User: The target is the bacterial co-chaperonin GroES: MKLRPLGDRVVIKRVEAEETTKGGIILTASAKEKPQMAEVIAAGPGGVIDGHEVKMELKVGDKVLFSKYSGNEIKFEGEEFIILSQREILAVVEK
The starting design is an antibody Fv: VH: EVQLVESGGGLVQPGGSLRLSCAASGFDISSIEIHWVRQAPGKGLEWVAATQVFFDITTYADSVKGRFTISADTSKNTAYLQMNSLRAEDTAVYYCARERLTTASGLAYWGQGTLVTVSS VL: DIQMTQSPSSLSASVGDRVTITCRASQSIKIFLAWYQQKPGKAPKLLIYSASNLQSGVPSRFSGSRSGTDFTLTISSLQPEDFATYYCQQDYPGGTFGQGTKVEIK

Predicted starting complex, target first:
């Protein structure tokens, strides 16, 4: 059983950053934003949100950057996840 | 298994310098926040500094800003605390600690600590 | 720095008692608060993360709760091994500790 996010939400799980991606990411982040690496576990379908069409651009398996303090922490069946809006994702890490 | 081992503590005179090491095993220090926390003899815990190594983000307690520098060498999987202009009130056991991986709160792993004594 | 005011500074209790320790943050820290146990000569041990979640391997008699900027650690039935000093810590952003609560068994 797994979580199915609605709208523009995604379910993510923090992951260790791989050494091979270390040198390709440069951020001017403040201590308050504290970016973190995560993997997308599930993605909502998008749709009309607040009167606007929102395309879900994230897909399962994407590696993403997000702010440490964003989203909602969820414990589900003994595992920990974060649910947040696509808008709270800072970037997708591409190869 | 996750382990953290501090080293480099010792006796130093006021105004002196000392570098502490935190050797990590069982995880890559580049992927997660590493913290330094100290405890003066008979006193409570005091947070000192943190680094998020991958993004090169560092933060410091006001009591050590300008005197202490946290850094890491990912090729050695080791974090460092460079302590300059040491004062008697810096005397403490210094712990390195690692945050939880899956959520943003809590220091789940701690080393055994290394004693720094600042005395004439 | 965010101030964490922890109370009481010490307490004495008997085995089996319910013990409550509180921390108040000087400003909002949302849920980003942890509780630690420390025994003499040992490194701290994480008990509660994100205000209310029990860390793996920690006995279920420990619990945490939040009301605004007020946070509570509860030990539902004090055991002899719970004789220790307890600390709260904020991580929004961080890591200021409370001054600690020493729990002594009568």
């Amino acid at each position: 059983m797994k979580l199915r996010p609605l709208g523009d939400r995604v379910v993510i799980k923090r992951v260790e950053a791989e050494e091979t991606t270390k040198g390709g990411i440069i951020l001017t982040a403040s201590a308050k934003e504290k970016p973190q690496m995560a993997e997308v576990i599930a993605a909502g379908p998008g749709g009309v949100i607040d009167g606007h069409e929102v395309k879900m651009e994230l897909k399962v398996g994407d590696k993403v950057l997000f702010s440490k303090y964003s989203g909602n922490e969820i414990k589900f069946e003994g595992e920990e996840f974060i649910i947040l809006s696509q808008r709270e994702i800072l970037a997708v890490v591409e190869k | 298994e996750v382990q953290l081992v501090e080293s480099g503590g010792g006796l130093v005179q006021p105004g002196g310098s000392l570098r502490l090491s935190c050797a990590a095993s069982g995880f890559d220090i580049s992927s997660i926040e590493i913290h330094w926390v100290r405890q003066a003899p008979g006193k409570g815990l005091e947070w000192v500094a943190a680094t998020q190594v991958f993004f090169d983000i560092t933060t410091y307690a006001d009591s050590v800003k300008g005197r202490f520098t946290i850094s890491a060498d990912t090729s050695k999987n080791t974090a460092y605390l460079q302590m300059n202009s040491l004062r008697a009130e810096d005397t403490a056991v210094y712990y390195c600690a690692r945050e939880r991986l899956t959520t943003a709160s809590g220091l789940a792993y701690w080393g055994q600590g290394t004693l720094v004594t600042v005395s004439s | 720095d965010i101030q964490m005011t922890q109370s009481p500074s010490s307490l004495s209790a008997s085995v089996g008692d319910r013990v409550t320790i509180t921390c108040r943050a000087s400003q909002s820290i949302k849920i980003f608060l942890a509780w630690y146990q420390q025994k003499p000569g040992k490194a701290p041990k994480l008990l509660i993360y994100s205000a209310s979640n029990l860390q793996s391997g920690v006995p279920s008699r420990f619990s945490g709760s939040r009301s605004g900027t007020d946070f509570t650690l509860t030990i539902s039935s004090l055991q002899p091994e719970d004789f220790a000093t307890y600390y709260c810590q904020q991580d929004y952003p961080g890591g200021t500790f409370g001054q600690g609560t020493k729990v002594e068994i009568k």
How does it sit?

Advisor: The structures and outcomes here are computed, with no binding measurements behind them. Numbering is sequential along each chain, and binder residues carry their chain's name.

Heavy-chain CDR-H3 lies against target R14, E16, K68, E73 and E80, while CDR-H2 lays aromatic rings across a largely nonpolar patch including A17, I25, P35 and L65. Binder carboxylates pair with target R14, K34 and K68. The light chain meets target Y69, E73 and E80.

User: Does heavy-chain L101F confer improved recognition of the target?

Advisor: Yes, predicted recognition improves. In CDR-H3, the leucine packs against target E16 and makes a backbone hydrogen bond to R14. Phenylalanine keeps both and also covers R14 and V15, so its broad ring probably fits this surface better. This becomes the running best.

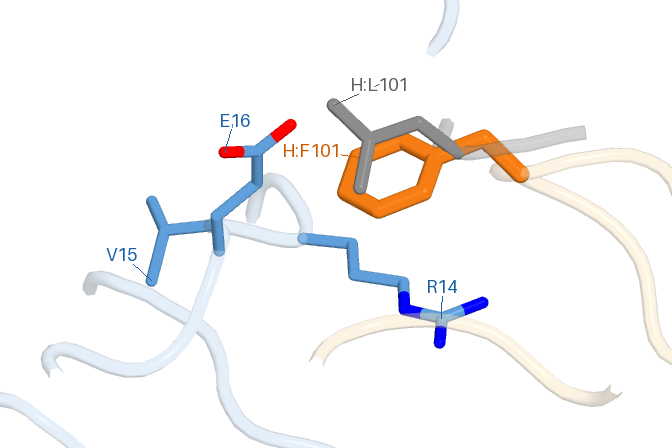
Heavy-chain L101F beside target R14, V15 and E16, with the old side chain gray, the new one orange and target residues blue. Throughout, dashed lines are the polar contacts of just the one model drawn; a bond that most other predictions lack is treated as absent in the text.

User: Would heavy-chain S30R and A104N with light-chain D91E raise or lower binding?

Advisor: Neither; predicted binding is about unchanged. Heavy-chain R30 forms a salt bridge with target E19, which serine only grazes, and heavy-chain N104 adds hydrogen bonds to R14 and K68. Light-chain E91, however, loses the aspartate's salt bridges to target K34 and K68. Gains and losses may cancel, and none of these changes is kept.

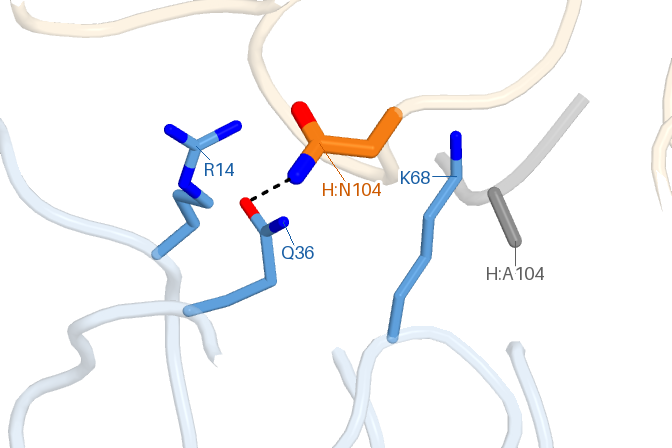
Heavy-chain A104N near target R14, Q36 and K68, with the old binder laid onto the new pose.

User: Does heavy-chain F54Y make the binder stick better?

Advisor: No, modelled binding stays roughly where it is. This CDR-H2 ring gains a hydrogen bond to target T21 and still touches A17, but leaves K22 and I25. That looks like an even trade of packing for polar contact, so the running best stands.

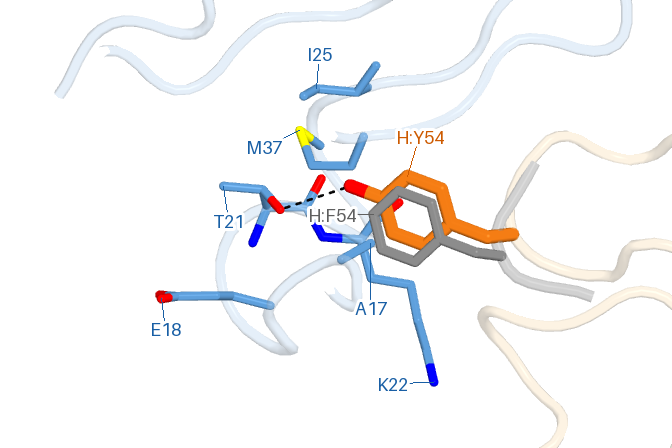
Heavy-chain F54Y among target A17, T21, K22 and I25.

User: Would heavy-chain F54Y and A104G with light-chain P93D beat the running best?

Advisor: Probably not; they are predicted to be even. Here heavy-chain Y54 retains the old packing, reaches target M37 and hydrogen-bonds to T21 and K22. Heavy-chain G104 swaps packing on target K68 for a backbone hydrogen bond to E73. Light-chain D93 loses proline's faint touch on target Y69, and heavy-chain E33 loses its K68 salt bridge. Nothing carries forward.

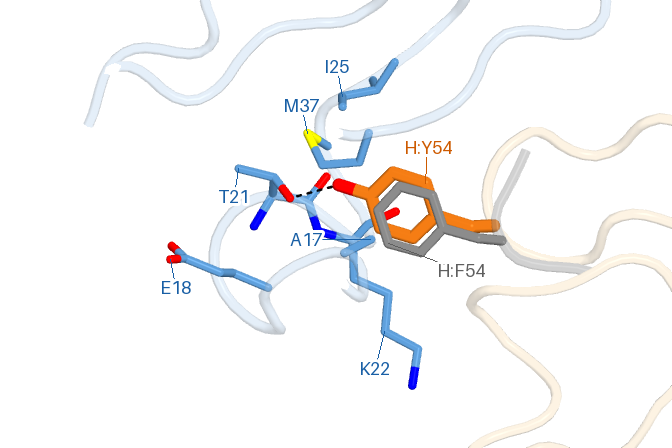
Heavy-chain F54Y with target A17, T21, K22, I25 and M37.

User: Do heavy-chain I34M and light-chain F32Y improve recognition?

Advisor: Yes, computed recognition improves. Light-chain Y32, in CDR-L1, still packs on target Y69 and now hydrogen-bonds to its backbone, as phenylalanine's side chain cannot. Heavy-chain position 34 has no steady target contact before or after. The hydroxyl is a plausible cause, but an indirect effect of methionine cannot be excluded. Both changes join the running best.

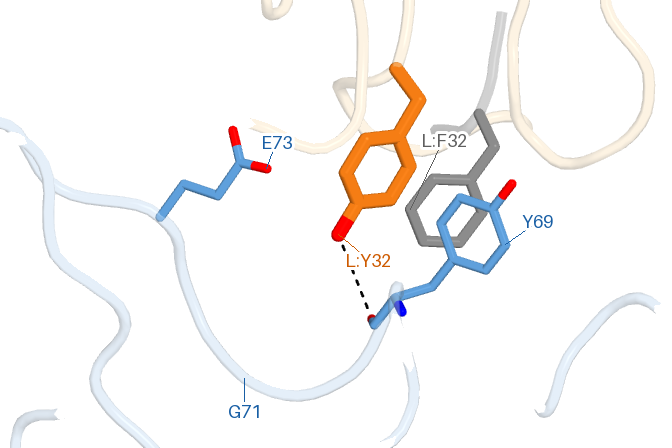
Light-chain F32Y near target Y69, G71 and E73.

User: Would heavy-chain D28T, I57F and T102Y raise or lower binding?

Advisor: Neither, the predictions suggest. Heavy-chain T28 just brushes target E16, where aspartate has no steady contact. Heavy-chain F57 keeps target K34 but leaves P35, and heavy-chain Y102 packs on E80 without threonine's hydrogen bond. New CDR-H1 packing on target A17 may partly compensate. The running best stays.

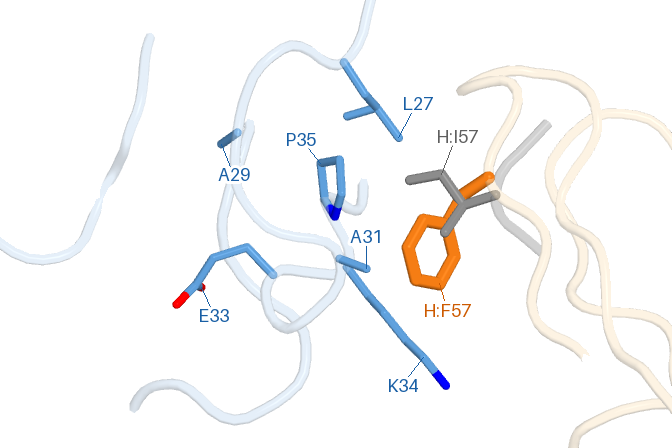
Heavy-chain I57F near target A31, K34 and P35.

User: Does light-chain S50D make the binder stick better?

Advisor: No, predicted binding is far worse. The CDR-L2 serine hydrogen-bonds to target E73, whereas aspartate puts a negative charge beside that carboxylate. Repulsion is the likely cause, and nearby binder packing on E73 and E80 also falls away. Serine stays.

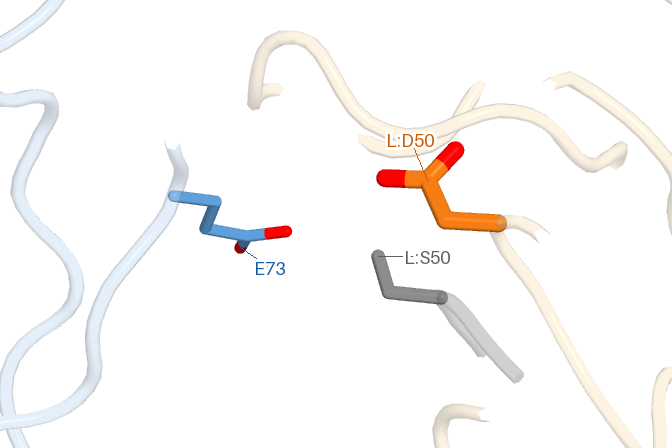
Light-chain S50D beside target E73.

User: Would a variant with heavy-chain F54Y and T102Y beat the running best?

Advisor: Probably not; it is predicted to fall far short. Heavy-chain Y54 keeps target A17 but exchanges packing and a backbone hydrogen bond at K22 for a hydrogen bond to T20. Heavy-chain Y102 again lacks the bond to target E80. Each change has appeared in a neutral candidate, so the size of the drop is hard to explain. The pair is discarded.

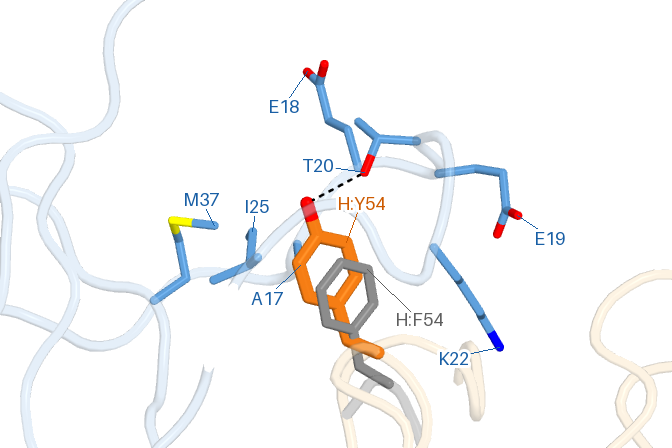
Heavy-chain F54Y near target A17, T20 and K22.

User: Does heavy-chain I57F alone improve recognition?

Advisor: No; predicted recognition is essentially unaffected. The CDR-H2 isoleucine packs on target K34 and P35, the phenylalanine only on K34. Heavy-chain Q52 loses its hydrogen bond to the P35 backbone, while heavy-chain F55 gains packing on target Q36. The ring seems tolerated, but is not adopted.

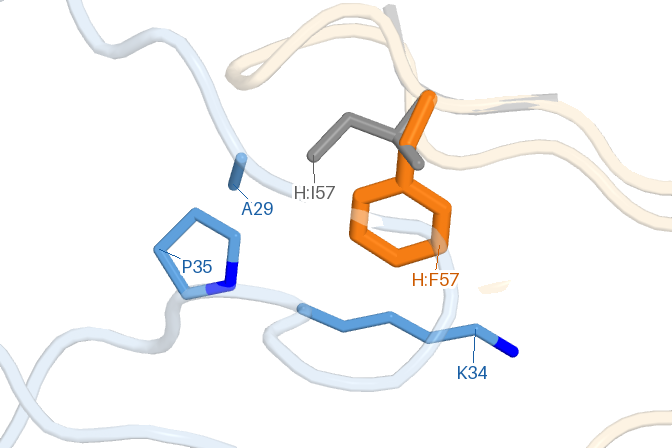
Heavy-chain I57F with target A29, K34 and P35.

User: Would heavy-chain T102Y with light-chain Y92P raise or lower binding?

Advisor: Lower it sharply, according to the prediction. No reliable pose emerges, so the new contacts are unknown. In the running best, heavy-chain T102 hydrogen-bonds to target E80 and light-chain Y92 packs on Y69. Proline removes that aromatic ring and may distort CDR-L3, but the blame cannot be divided. Neither change is kept.

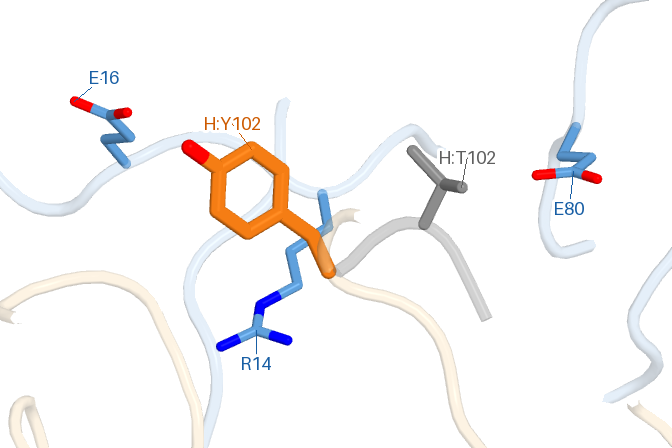
Heavy-chain T102Y near target R14, E16 and E80, with the variant laid onto the earlier design's pose.

User: Does heavy-chain T102Y by itself make the binder stick better?

Advisor: No, modelled binding is worse. Tyrosine still packs on target E80 but loses the hydrogen bond, and neighboring heavy-chain T103 loses its E80 contact. Threonine's short reach probably places its hydroxyl better, although the neutral result alongside heavy-chain D28T and I57F suggests the cost depends on context. Threonine stays.

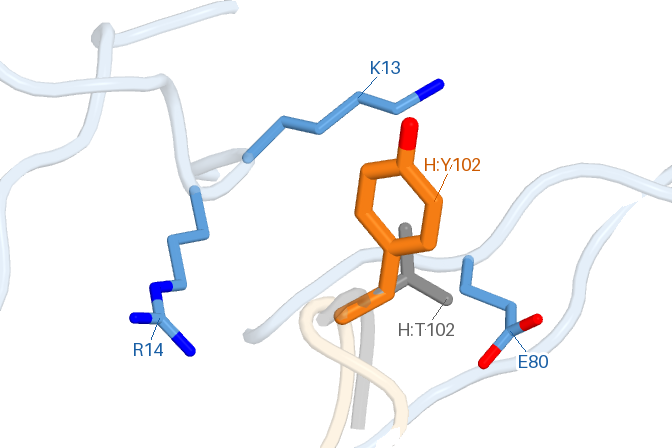
Heavy-chain T102Y beside target K13, R14 and E80.

User: Would heavy-chain Q52E, F54Y and I57F together beat the running best?

Advisor: Most likely, yes; predicted binding improves. Heavy-chain E52 trades glutamine's hydrogen bond to the target P35 backbone for packing and a salt bridge with K34. Heavy-chain Y54 adds packing and hydrogen bonds at target T21, and heavy-chain F57 shifts from P35 to A31 while keeping K34. Each aromatic change is neutral alone, which hints at the new charge pair, but Q52E is not isolated and the three may cooperate. All enter the running best.

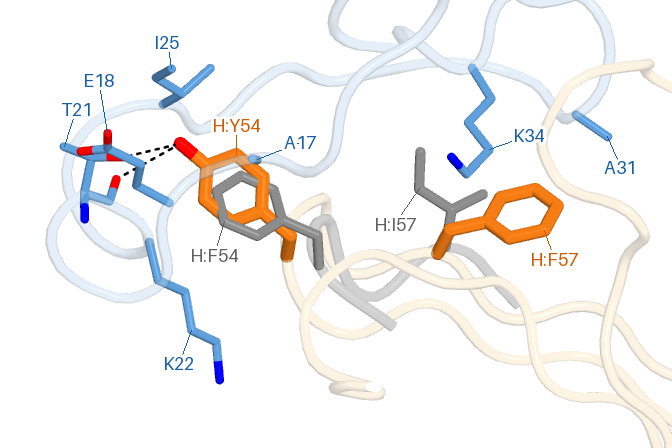
Heavy-chain F54Y and I57F with target A17, T21, K22, A31 and K34.

User: Do heavy-chain E33L and R100Y improve recognition?

Advisor: No, predicted recognition worsens greatly, and the complex cannot be placed with confidence. In the running best, heavy-chain E33 forms a salt bridge with target K68, and heavy-chain R100 with E80. Uncharged replacements can make neither, which plausibly explains the drop without showing which matters more. Both charges stay.

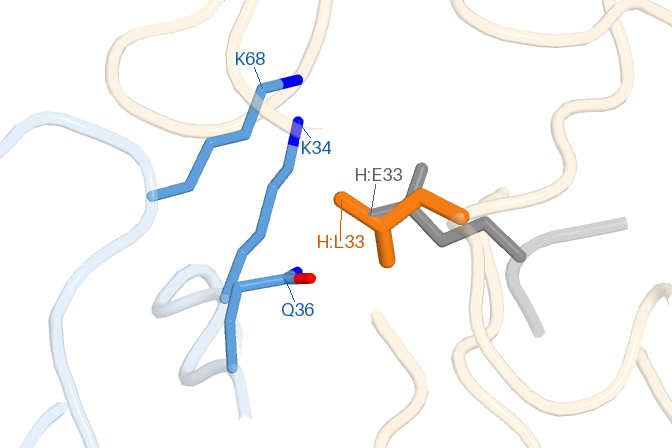
Heavy-chain E33L with target K34, Q36 and K68.

User: Would light-chain Y32R raise or lower binding?

Advisor: Lower it, and by a large predicted margin. Arginine still packs on target Y69, moves the hydrogen bond from that residue's backbone to K68's, and gains a salt bridge with E73. These contacts look favorable and do not explain the result, though an aromatic ring may simply fit Y69 better. Tyrosine stays.

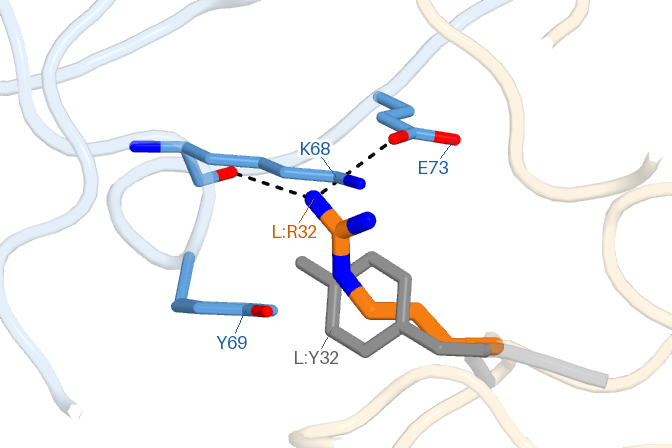
Light-chain Y32R among target K68, Y69 and E73.

User: Do heavy-chain F55M and F57D make the binder stick better?

Advisor: No, computed binding is far worse. Heavy-chain M55 keeps target I25 and P35 but loses the ring's reach to Q36 and L65. Heavy-chain D57 gives up packing on target A31 and K34 for a salt bridge to K34, while heavy-chain E52 loses its own. The pair appears to sacrifice nonpolar coverage merely to relocate a salt bridge, and is dropped.

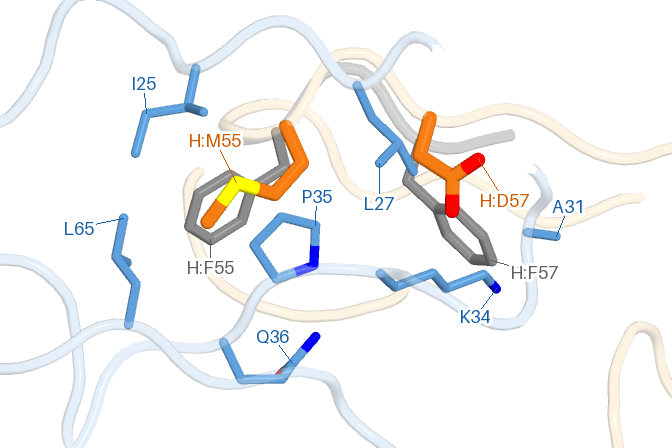
Heavy-chain F55M and F57D near target I25, A31, K34, P35, Q36 and L65.

User: Would heavy-chain E33D with light-chain D91T beat the running best?

Advisor: Probably not; it is predicted to fall well short, with no dependable pose. Both original residues form salt bridges with target K68. Aspartate keeps the charge but has less reach than glutamate, and threonine has no charge, so K68 may lose both partners. The effects cannot be separated, and the running best stands.

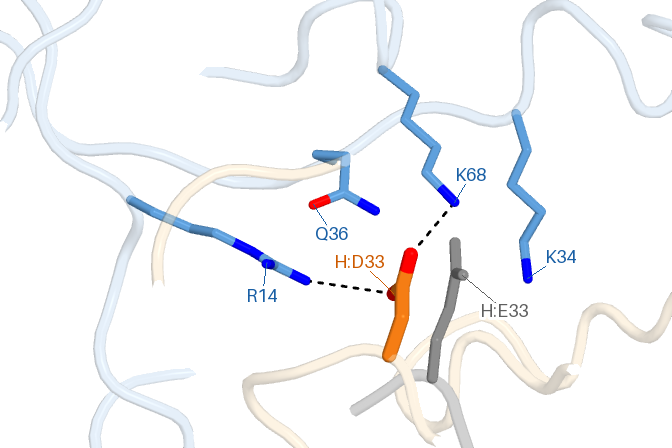
Heavy-chain E33D with target R14, K34, Q36 and K68.

User: Which design is best overall?

Advisor: The one carrying heavy-chain I34M, Q52E, F54Y, I57F and L101F with light-chain F32Y. It is predicted to bind far better than the start, with moderate confidence in the interface.

Its sequences are: VH: EVQLVESGGGLVQPGGSLRLSCAASGFDISSIEMHWVRQAPGKGLEWVAATEVYFDFTTYADSVKGRFTISADTSKNTAYLQMNSLRAEDTAVYYCARERFTTASGLAYWGQGTLVTVSS VL: DIQMTQSPSSLSASVGDRVTITCRASQSIKIYLAWYQQKPGKAPKLLIYSASNLQSGVPSRFSGSRSGTDFTLTISSLQPEDFATYYCQQDYPGGTFGQGTKVEIK

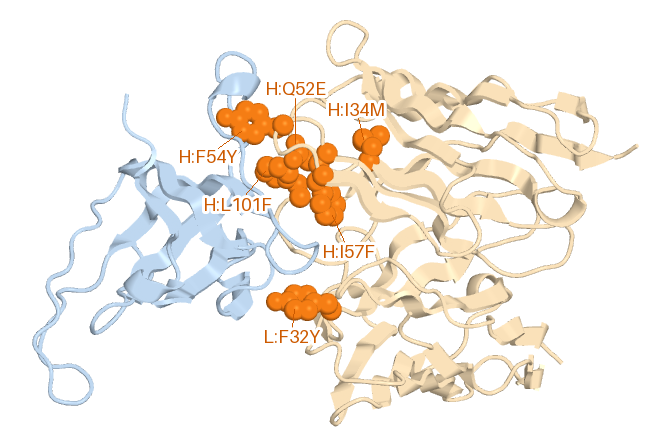
The whole final complex, with the target pale blue, the binder pale orange and side chains that differ from the start as orange spheres.

User: What does this target want from a binder?

Advisor: The predictions favor aromatic packing surrounded by matched charges. Heavy-chain F101 covers target R14 to E16, heavy-chain F55 spans I25, P35, Q36 and L65, and light-chain Y32 and Y92 meet Y69. Heavy-chain Y54 and F57 belong to an improvement only together with E52.

Acidic residues suit the target's positive charges: heavy-chain E52 at K34, heavy-chain E99 at R14, and heavy-chain E33 with light-chain D91 at K68. Target E80 pairs with heavy-chain R100, and small hydroxyl side chains, heavy-chain T102 and light-chain S50, suit E80 and E73 respectively. Several of these preferences rest on grouped changes or on contacts alone.

The predictions argue against an acid beside target E73, tyrosine at heavy-chain 102, stripping the charges around K68, and replacing the rings that face Y69 or the P35 patch, even when the replacement offers a new salt bridge.